# Shaping a minibinder against Helicobacter acylphosphatase

Our target is acylphosphatase from Helicobacter, a small enzyme that hydrolyzes acyl phosphates. The site that concerns us is formed by two loops and the helices beside them.

Here is the target's sequence: MIKTLKIKVTGKVQGVGYRKFSKAKADALKITGWSKNLSDGSVEIYAQGDGVHLENFLSLLKTGPIKAQVEDVKFETIADQNFSHFEILE

And here is our starting design, a minibinder of 92 residues: DNVADAVAAGKKLTPAQIARAIREADDLVRKKLGMTFSEFLKNKELFGIYADSMRDAYKSAVNKYGVDFSKYSLEESLKIAFYVLVYLEEDD

A model of the two together, with the target as the first chain:
Amino acid sequence: MIKTLKIKVTGKVQGVGYRKFSKAKADALKITGWSKNLSDGSVEIYAQGDGVHLENFLSLLKTGPIKAQVEDVKFETIADQNFSHFEILE
Amino acid sequence: DNVADAVAAGKKLTPAQIARAIREADDLVRKKLGMTFSEFLKNKELFGIYADSMRDAYKSAVNKYGVDFSKYSLEESLKIAFYVLVYLEEDD
Repeated sequence: MIKTLKIKVTGKVQGVGYRKFSKAKADALKITGWSKNLSDGSVEIYAQGDGVHLENFLSLLKTGPIKAQVEDVKFETIADQNFSHFEILE
Repeated sequence: DNVADAVAAGKKLTPAQIARAIREADDLVRKKLGMTFSEFLKNKELFGIYADSMRDAYKSAVNKYGVDFSKYSLEESLKIAFYVLVYLEEDD
């Protein structure tokens, strides 16, 4: 079943390769959407894909790249959207 | 004079810098993952999360930073690649 998640990652998660990490894992799991650094220091991710693959993706986000200190990964299911690929937003 | 600062200036890694990189890789894995580097290498699921990035960092160590991996054990080589991944490749 295809789902769309709005995700917020908090901690030491900017300037540590988090968005590149998220894109690499999303591409491997056939997840579309985007990742963006927010002004409050968090990373926001919209992720659309198979529900099982999204569970795996959330688990990877909780680990994060080595330099990251992930404190929390919050998410909510949102209305379906249509993304063509996973991209890093500036 | 830490390793990250010297390499940010575009210099080849010296043997002394490589020795520090090996020690700093151990320290970071303990801080991030709560285990030794040897334990990290044995945890295939966890190490697998970073395997592709490690492979890319290994190539960068040779091509960009002049590391001669024939001089190091496998574990030392993986620590050097890990240091390159974490400290020398720029993040956004």

On the target, one loop contributes G15, V16 and G17, and leads into a helix bearing Y18, R19, K20, F21 and K25. Another helix presents L60 and T63, followed by a loop running from G64 through P65, I66, K67 and A68 to Q69.

The starting binder surrounds the target's I66 with L28, K32, Y50, F82 and V86. Its I49 rests against the target's F21, L60 and T63, and its last residue, D92, forms a salt bridge with the target's R19.

All the structures and binding outcomes we discuss are computational estimates, and none has been measured. Each mutant is made from, and compared with, the best design so far, which we call the incumbent.

## L33F

L33F, in the binder's second helix, is predicted to make it bind the target far better. The leucine only grazes the target's I66, whereas the phenylalanine lies against both I66 and T63. Next door, the binder's K32 also settles against the target's T63. The larger, flat side chain probably fills space that leucine leaves open. This mutant becomes the incumbent.

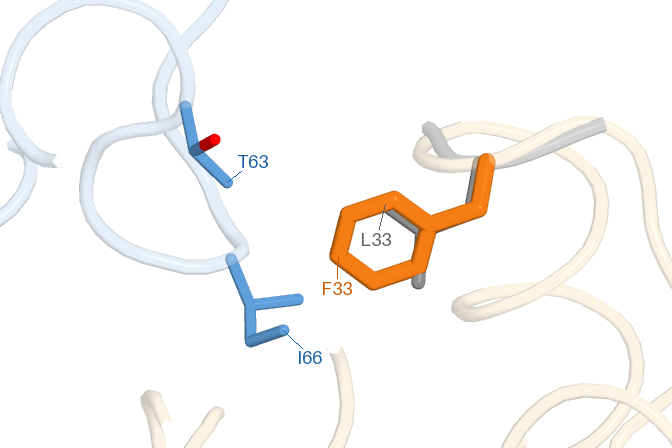
The binder's L33F is shown with the old side chain in gray, the new one in orange, and the target's T63 and I66 in blue. Throughout, dashed lines are the polar contacts of just the one model drawn; the text follows the consensus of the predictions, so the two can differ.

## V86L

With V86L, in the binder's fifth helix, predicted affinity goes down. Both valine and leucine sit against the target's I66 and K67, so the contacts alone don't explain the loss. Perhaps the compact valine simply fits this space better. We keep V86.

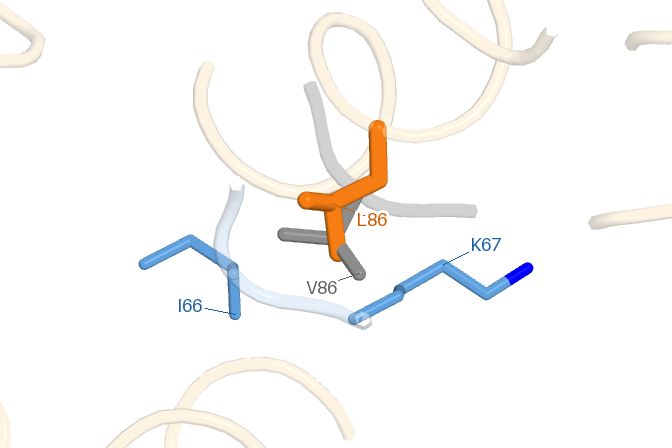
Here is the binder's V86L beside the target's I66 and K67.

## D91W

The D91W variant, altered in the binder's C-terminal tail, roughly keeps its predicted affinity. The aspartate brushes the target's V16, G17, Y18 and K20, while the tryptophan brushes only G15. For all its surface area, the ring seems to find nowhere to bury itself, and the incumbent stands.

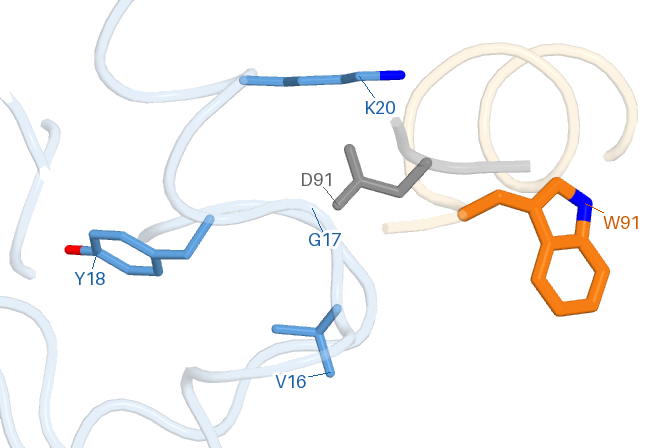
The binder's D91W appears with the target's V16, G17, Y18 and K20.

## K32R

If we make K32R in the second helix, the binder is expected to bind less strongly. The lysine hydrogen-bonds to the target's backbone at T63, P65 and A68, and lies against T63 and I66. Arginine trades the bond to P65 for one to I66 and gives up the packing against T63.

The charge is unchanged, so geometry is the likely issue: lysine's small ammonium group may suit this loop's carbonyls better than a broad guanidinium does. We keep the lysine.

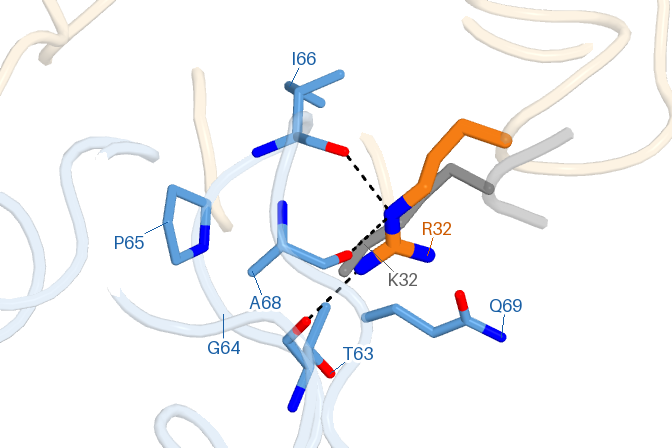
The binder's K32R is drawn with the target's T63, G64, P65, I66, A68 and Q69.

## Y87E

Y87E, in the fifth helix, makes the binder bind better, according to the prediction. The tyrosine has no lasting contact with the target, but the glutamate forms a salt bridge with the target's K67. The binder's E90 also comes to rest against the target's G17. The new charge pair is the most plausible source of the gain, and we carry Y87E forward alongside L33F.

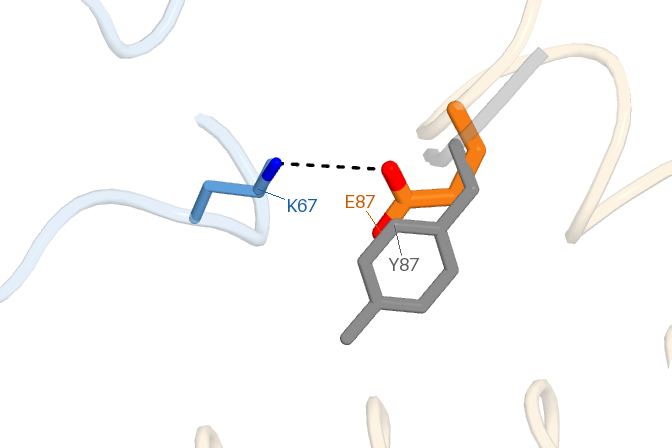
Here is the binder's Y87E with the target's K67.

## E90S

For E90S, in the binder's tail, predicted affinity is essentially flat. The glutamate leans on the target's G17, and the shorter serine makes no consistent contact at all. That touch on G17 therefore seems to be worth little. The incumbent keeps E90.

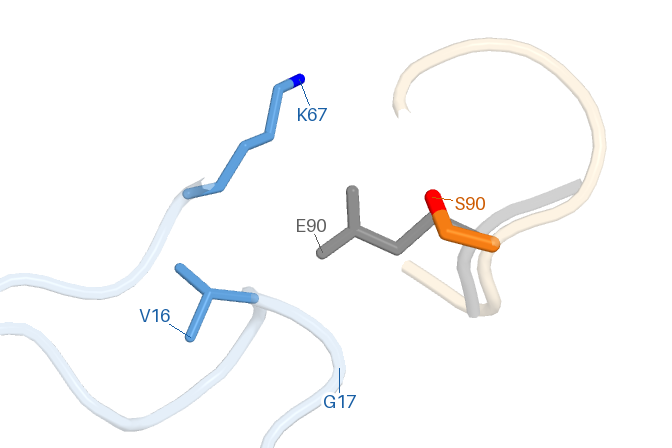
The binder's E90S is shown near the target's V16, G17 and K67.

## F33T

Back in the second helix, the F33T variant loses a great deal of predicted affinity. Phenylalanine covers the target's T63 and I66, while threonine keeps hold of neither. In the binder's tail, D91 gains contact with the target's V16 as E90 leaves the target's G17. The likelier cause of the loss, though, is that a small, polar side chain cannot replace the ring's packing. F33 stays.

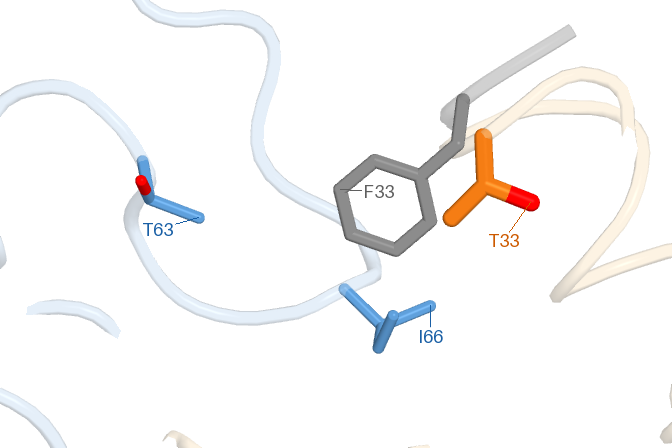
The binder's F33T appears beside the target's T63 and I66.

## Y50L

If we make Y50L in the fourth helix, the binder is predicted to bind far less strongly. The tyrosine hydrogen-bonds to the backbone of the target's G64 and presses against P65 and I66. The leucine cannot be placed reliably in the model, so we have no new contacts to compare. It lacks both the hydroxyl and the aromatic ring, and either loss could matter. We keep Y50.

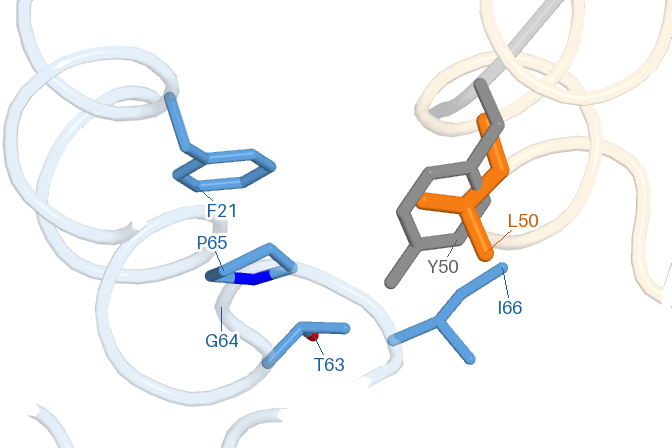
The binder's Y50L is drawn with the target's F21, T63, G64, P65 and I66.

## K32R in the presence of E87

Now that the incumbent carries E87, we return to K32R, which is predicted to make it bind far worse. Again, arginine bonds to the target's backbone at I66 in place of P65 and stops packing against T63. This time the binder's F33 also loses contact with the target's T63, which may explain the larger penalty. The lysine stays.

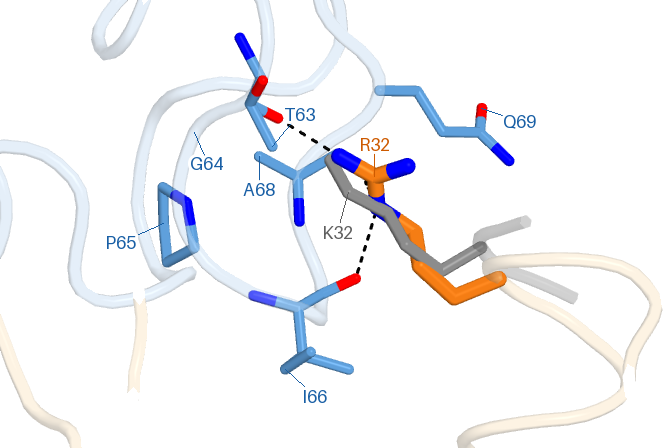
Here is the binder's K32R alongside the target's T63 through I66, A68 and Q69.

## L85M

With L85M, in the binder's fifth helix, predicted affinity goes up. Leucine makes no regular contact with the target, and methionine just reaches the target's I66. So light a touch hardly explains the gain, although the flexible side chain might fit more comfortably at the edge of the interface. L85M joins L33F and Y87E in the incumbent.

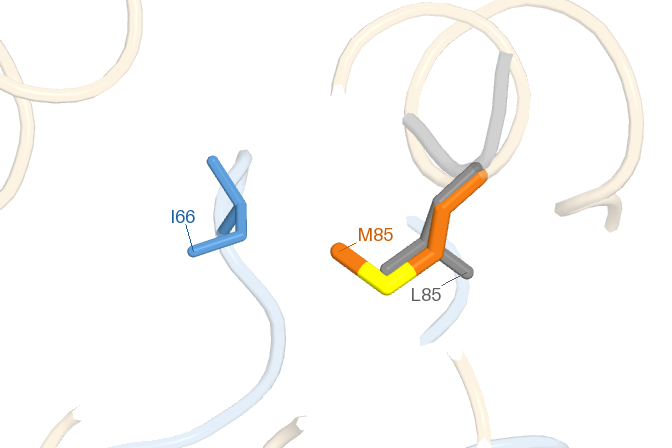
The binder's L85M is shown with the target's I66.

## D91R

The D91R variant keeps about the same predicted affinity. Arginine in the binder's tail skims the target's G17 and K20, just as aspartate does. Reversing a charge near a lysine might be expected to matter, so the aspartate is probably not engaging K20 in any useful way. The incumbent is unchanged.

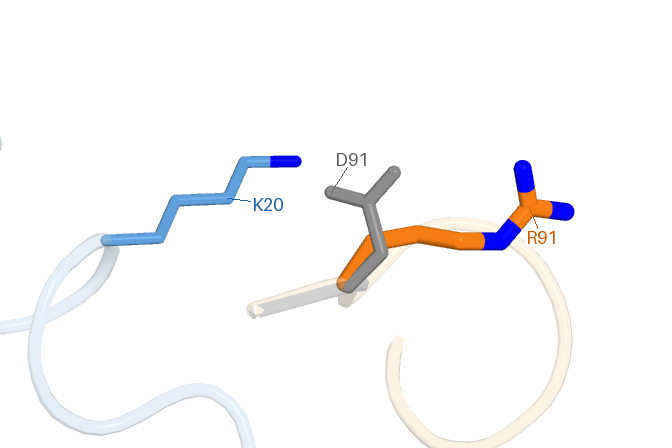
The binder's D91R appears near the target's K20.

## D91Q

If we make D91Q instead, the binder is expected to bind about as strongly. The neutral glutamine gives up the faint contacts with the target's G17 and K20. The binder's Y50 also loses its packing against the target's P65, and its D92 loses a hydrogen bond to the target's G17 backbone. These losses leave no clear mark on the outcome, and we stay with D91.

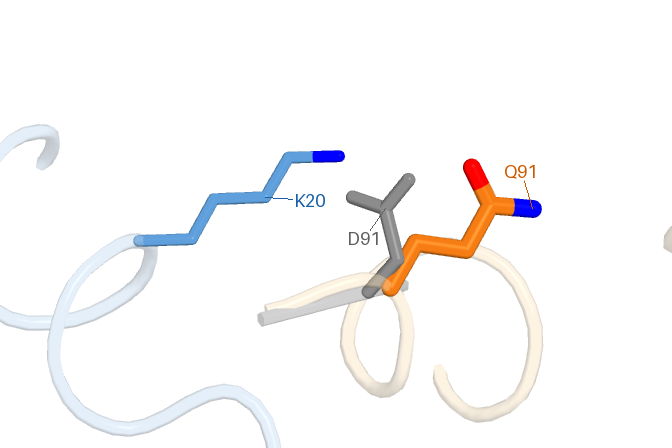
Here is the binder's D91Q with the target's K20.

## D92G

D92G, at the very end of the binder, makes no real difference to predicted binding. Yet the aspartate looks busy: it hydrogen-bonds to the target's backbone at G17, Y18 and R19, lies against G17 and R19, and forms a salt bridge with R19. Glycine instead makes backbone-to-backbone hydrogen bonds with the target's G15 and V16.

Those bonds may compensate, or contacts at a mobile chain end may be worth less than they appear. The incumbent keeps D92.

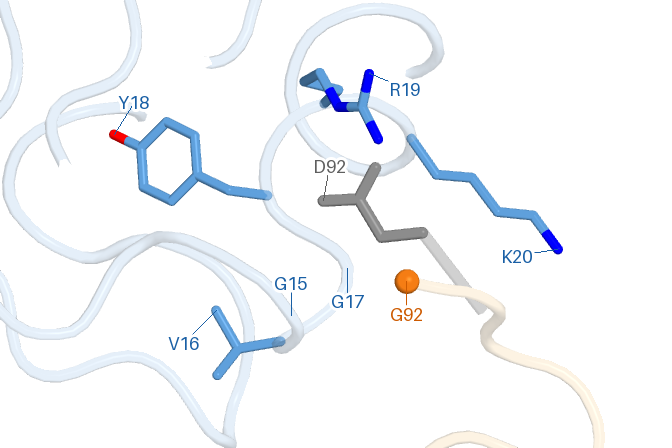
The binder's D92G is drawn with the target's G15 through K20.

## D92S

For D92S, predicted affinity again stays about level. Serine only grazes the target's G17 and R19, without the aspartate's hydrogen bonds or salt bridge. Elsewhere, the binder's D91 settles against the target's K20, and the binder's K31 comes near the like charge of the target's K12. Since serine and glycine are both tolerated, the simpler reading is that the aspartate adds little. We keep the incumbent.

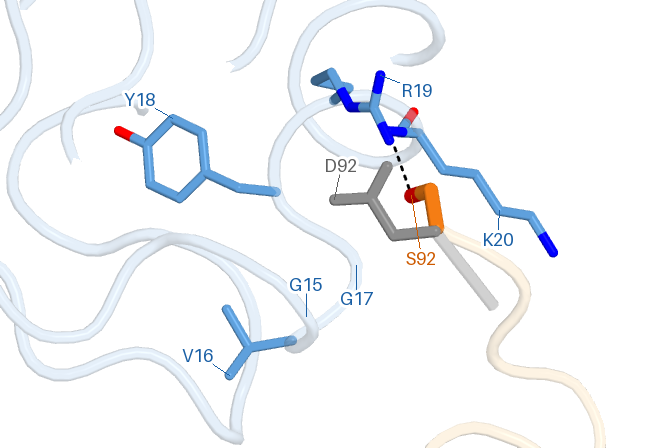
The binder's D92S is shown beside the target's G15 through K20.

## V86M

In the fifth helix, the V86M variant loses predicted affinity. Methionine, like valine, contacts the target's I66 and K67. Around it, the binder's M85 now packs against the target's I66, and its E89 gains hydrogen bonds to the target's I66 and K67. However, the salt bridge from the binder's E87 to the target's K67 disappears.

That loss may contribute, but leucine also fares worse here with no such change. The common thread seems to be a side chain longer than valine, so V86 stays.

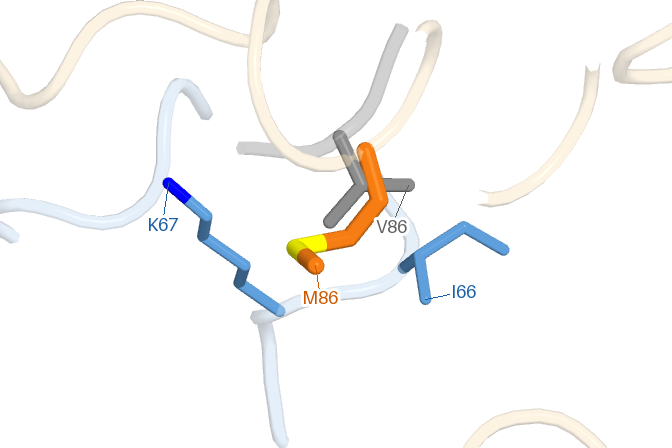
Here is the binder's V86M with the target's I66 and K67.

## E90M

If we make E90M in the tail, the binder is predicted to bind about as strongly as before. In this incumbent, the glutamate lightly touches the target's V16, G17, K20 and P65. Methionine makes firmer contact with the target's V16, G17 and K67, but the added packing brings no evident benefit, perhaps because the tail is exposed and flexible. We don't carry it forward.

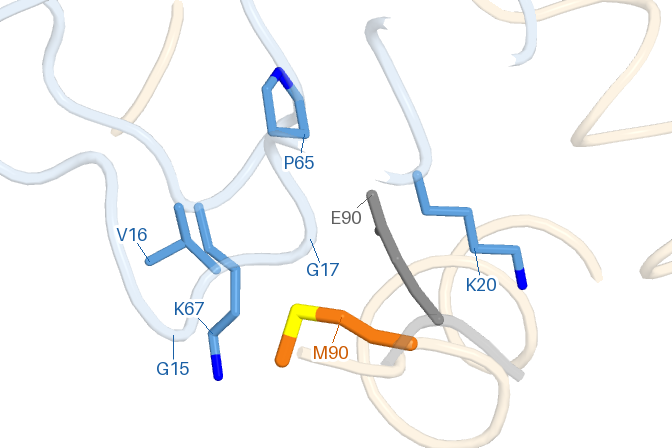
The binder's E90M appears with the target's G15, V16, G17, K20, P65 and K67.

## D91A

D91A leaves the binder's computed binding much as it is. Alanine drops the aspartate's glancing contacts with the target's G17 and K20. The binder's D92 also loses its hydrogen bonds to the target's G17 and Y18, along with its packing against R19. This fits the idea that the tail contributes little, and the incumbent stands.

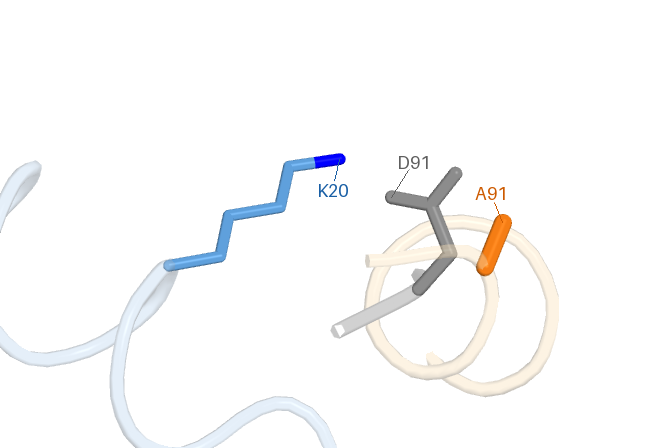
The binder's D91A is drawn near the target's K20.

## F33I

With F33I, in the binder's second helix, predicted affinity falls sharply. Where phenylalanine lies against the target's T63 and I66, isoleucine scarcely reaches I66, and the binder's K32 loses its packing against the target's T63. Leucine, threonine and isoleucine all fall well short here, which suggests that the position needs the ring's size and shape, beyond simple hydrophobicity. We keep F33.

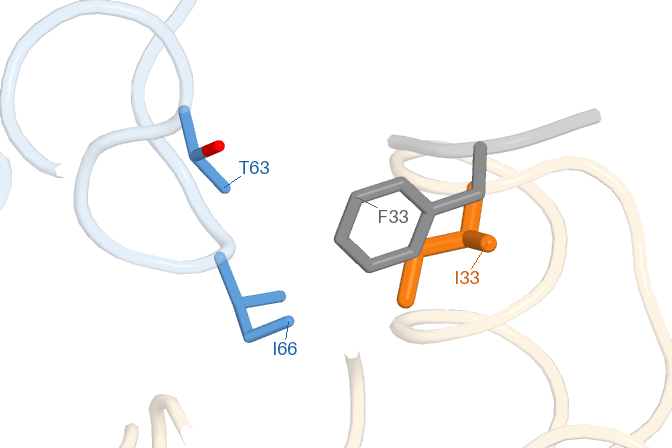
Here is the binder's F33I beside the target's T63 and I66.

## F82R

The F82R variant, altered in the binder's fifth helix, suffers a large loss of predicted affinity. Phenylalanine sits firmly against the target's I66, while arginine makes only marginal contact with it. We probably pay both for the lost packing and for placing a charge in a nonpolar neighborhood. F82 stays.

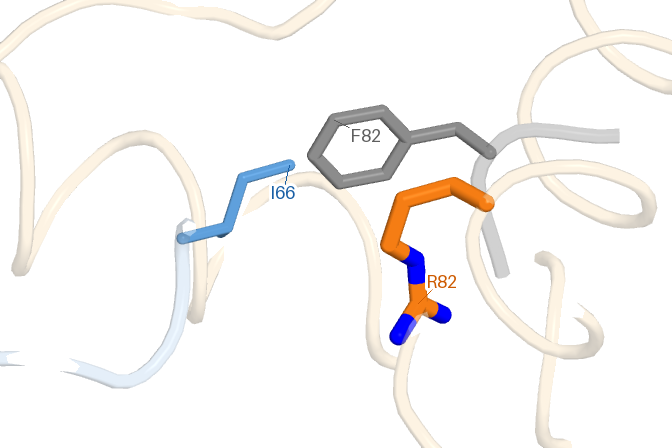
The binder's F82R is shown with the target's I66.

## L33F, Y87E and L85M together

The best design in the series carries L33F, Y87E and L85M. It is predicted to bind far better than the starting design, and its interface is modelled with confidence.

Here is its sequence: DNVADAVAAGKKLTPAQIARAIREADDLVRKKFGMTFSEFLKNKELFGIYADSMRDAYKSAVNKYGVDFSKYSLEESLKIAFYVMVELEEDD

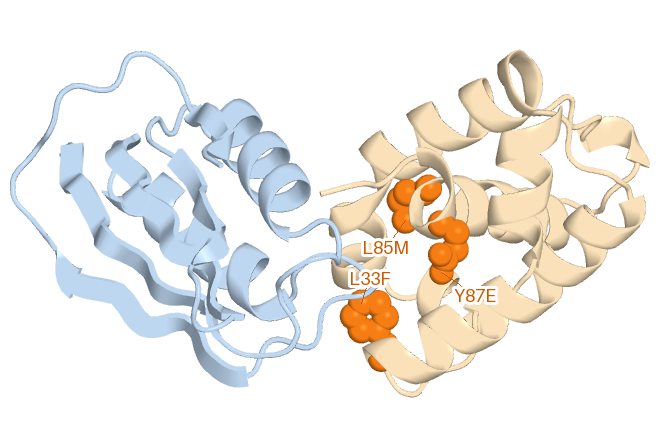
The whole final complex is shown with the target in pale blue, the binder in pale orange, and the side chains that differ from the start as orange spheres.

## What this target wants from a binder

Above all, the predictions favor a close fit around the target's I66 and the backbone beside it. On the binder, that means aromatic rings at F33, Y50 and F82, with the tyrosine also bonding to the target's G64. It means lysine at position 32 to engage the target's backbone, and a compact valine at 86. The binder's I49 maintains its contacts with the target's helices, though no mutant tests its importance.

Around this core, the predictions favor glutamate at binder position 87, paired with the target's K67, and methionine at 85, for less obvious reasons. They are largely indifferent to the mutations tried at binder positions 90 to 92, even when convincing contacts come or go.

What they disfavor in the binder is a smaller, nonaromatic side chain at 33 or 50, arginine at 32 or 82, and the longer leucine or methionine at 86. Near the target's I66, even a mutation that preserves charge or hydrophobicity can cost predicted affinity, so shape deserves as much attention as chemistry.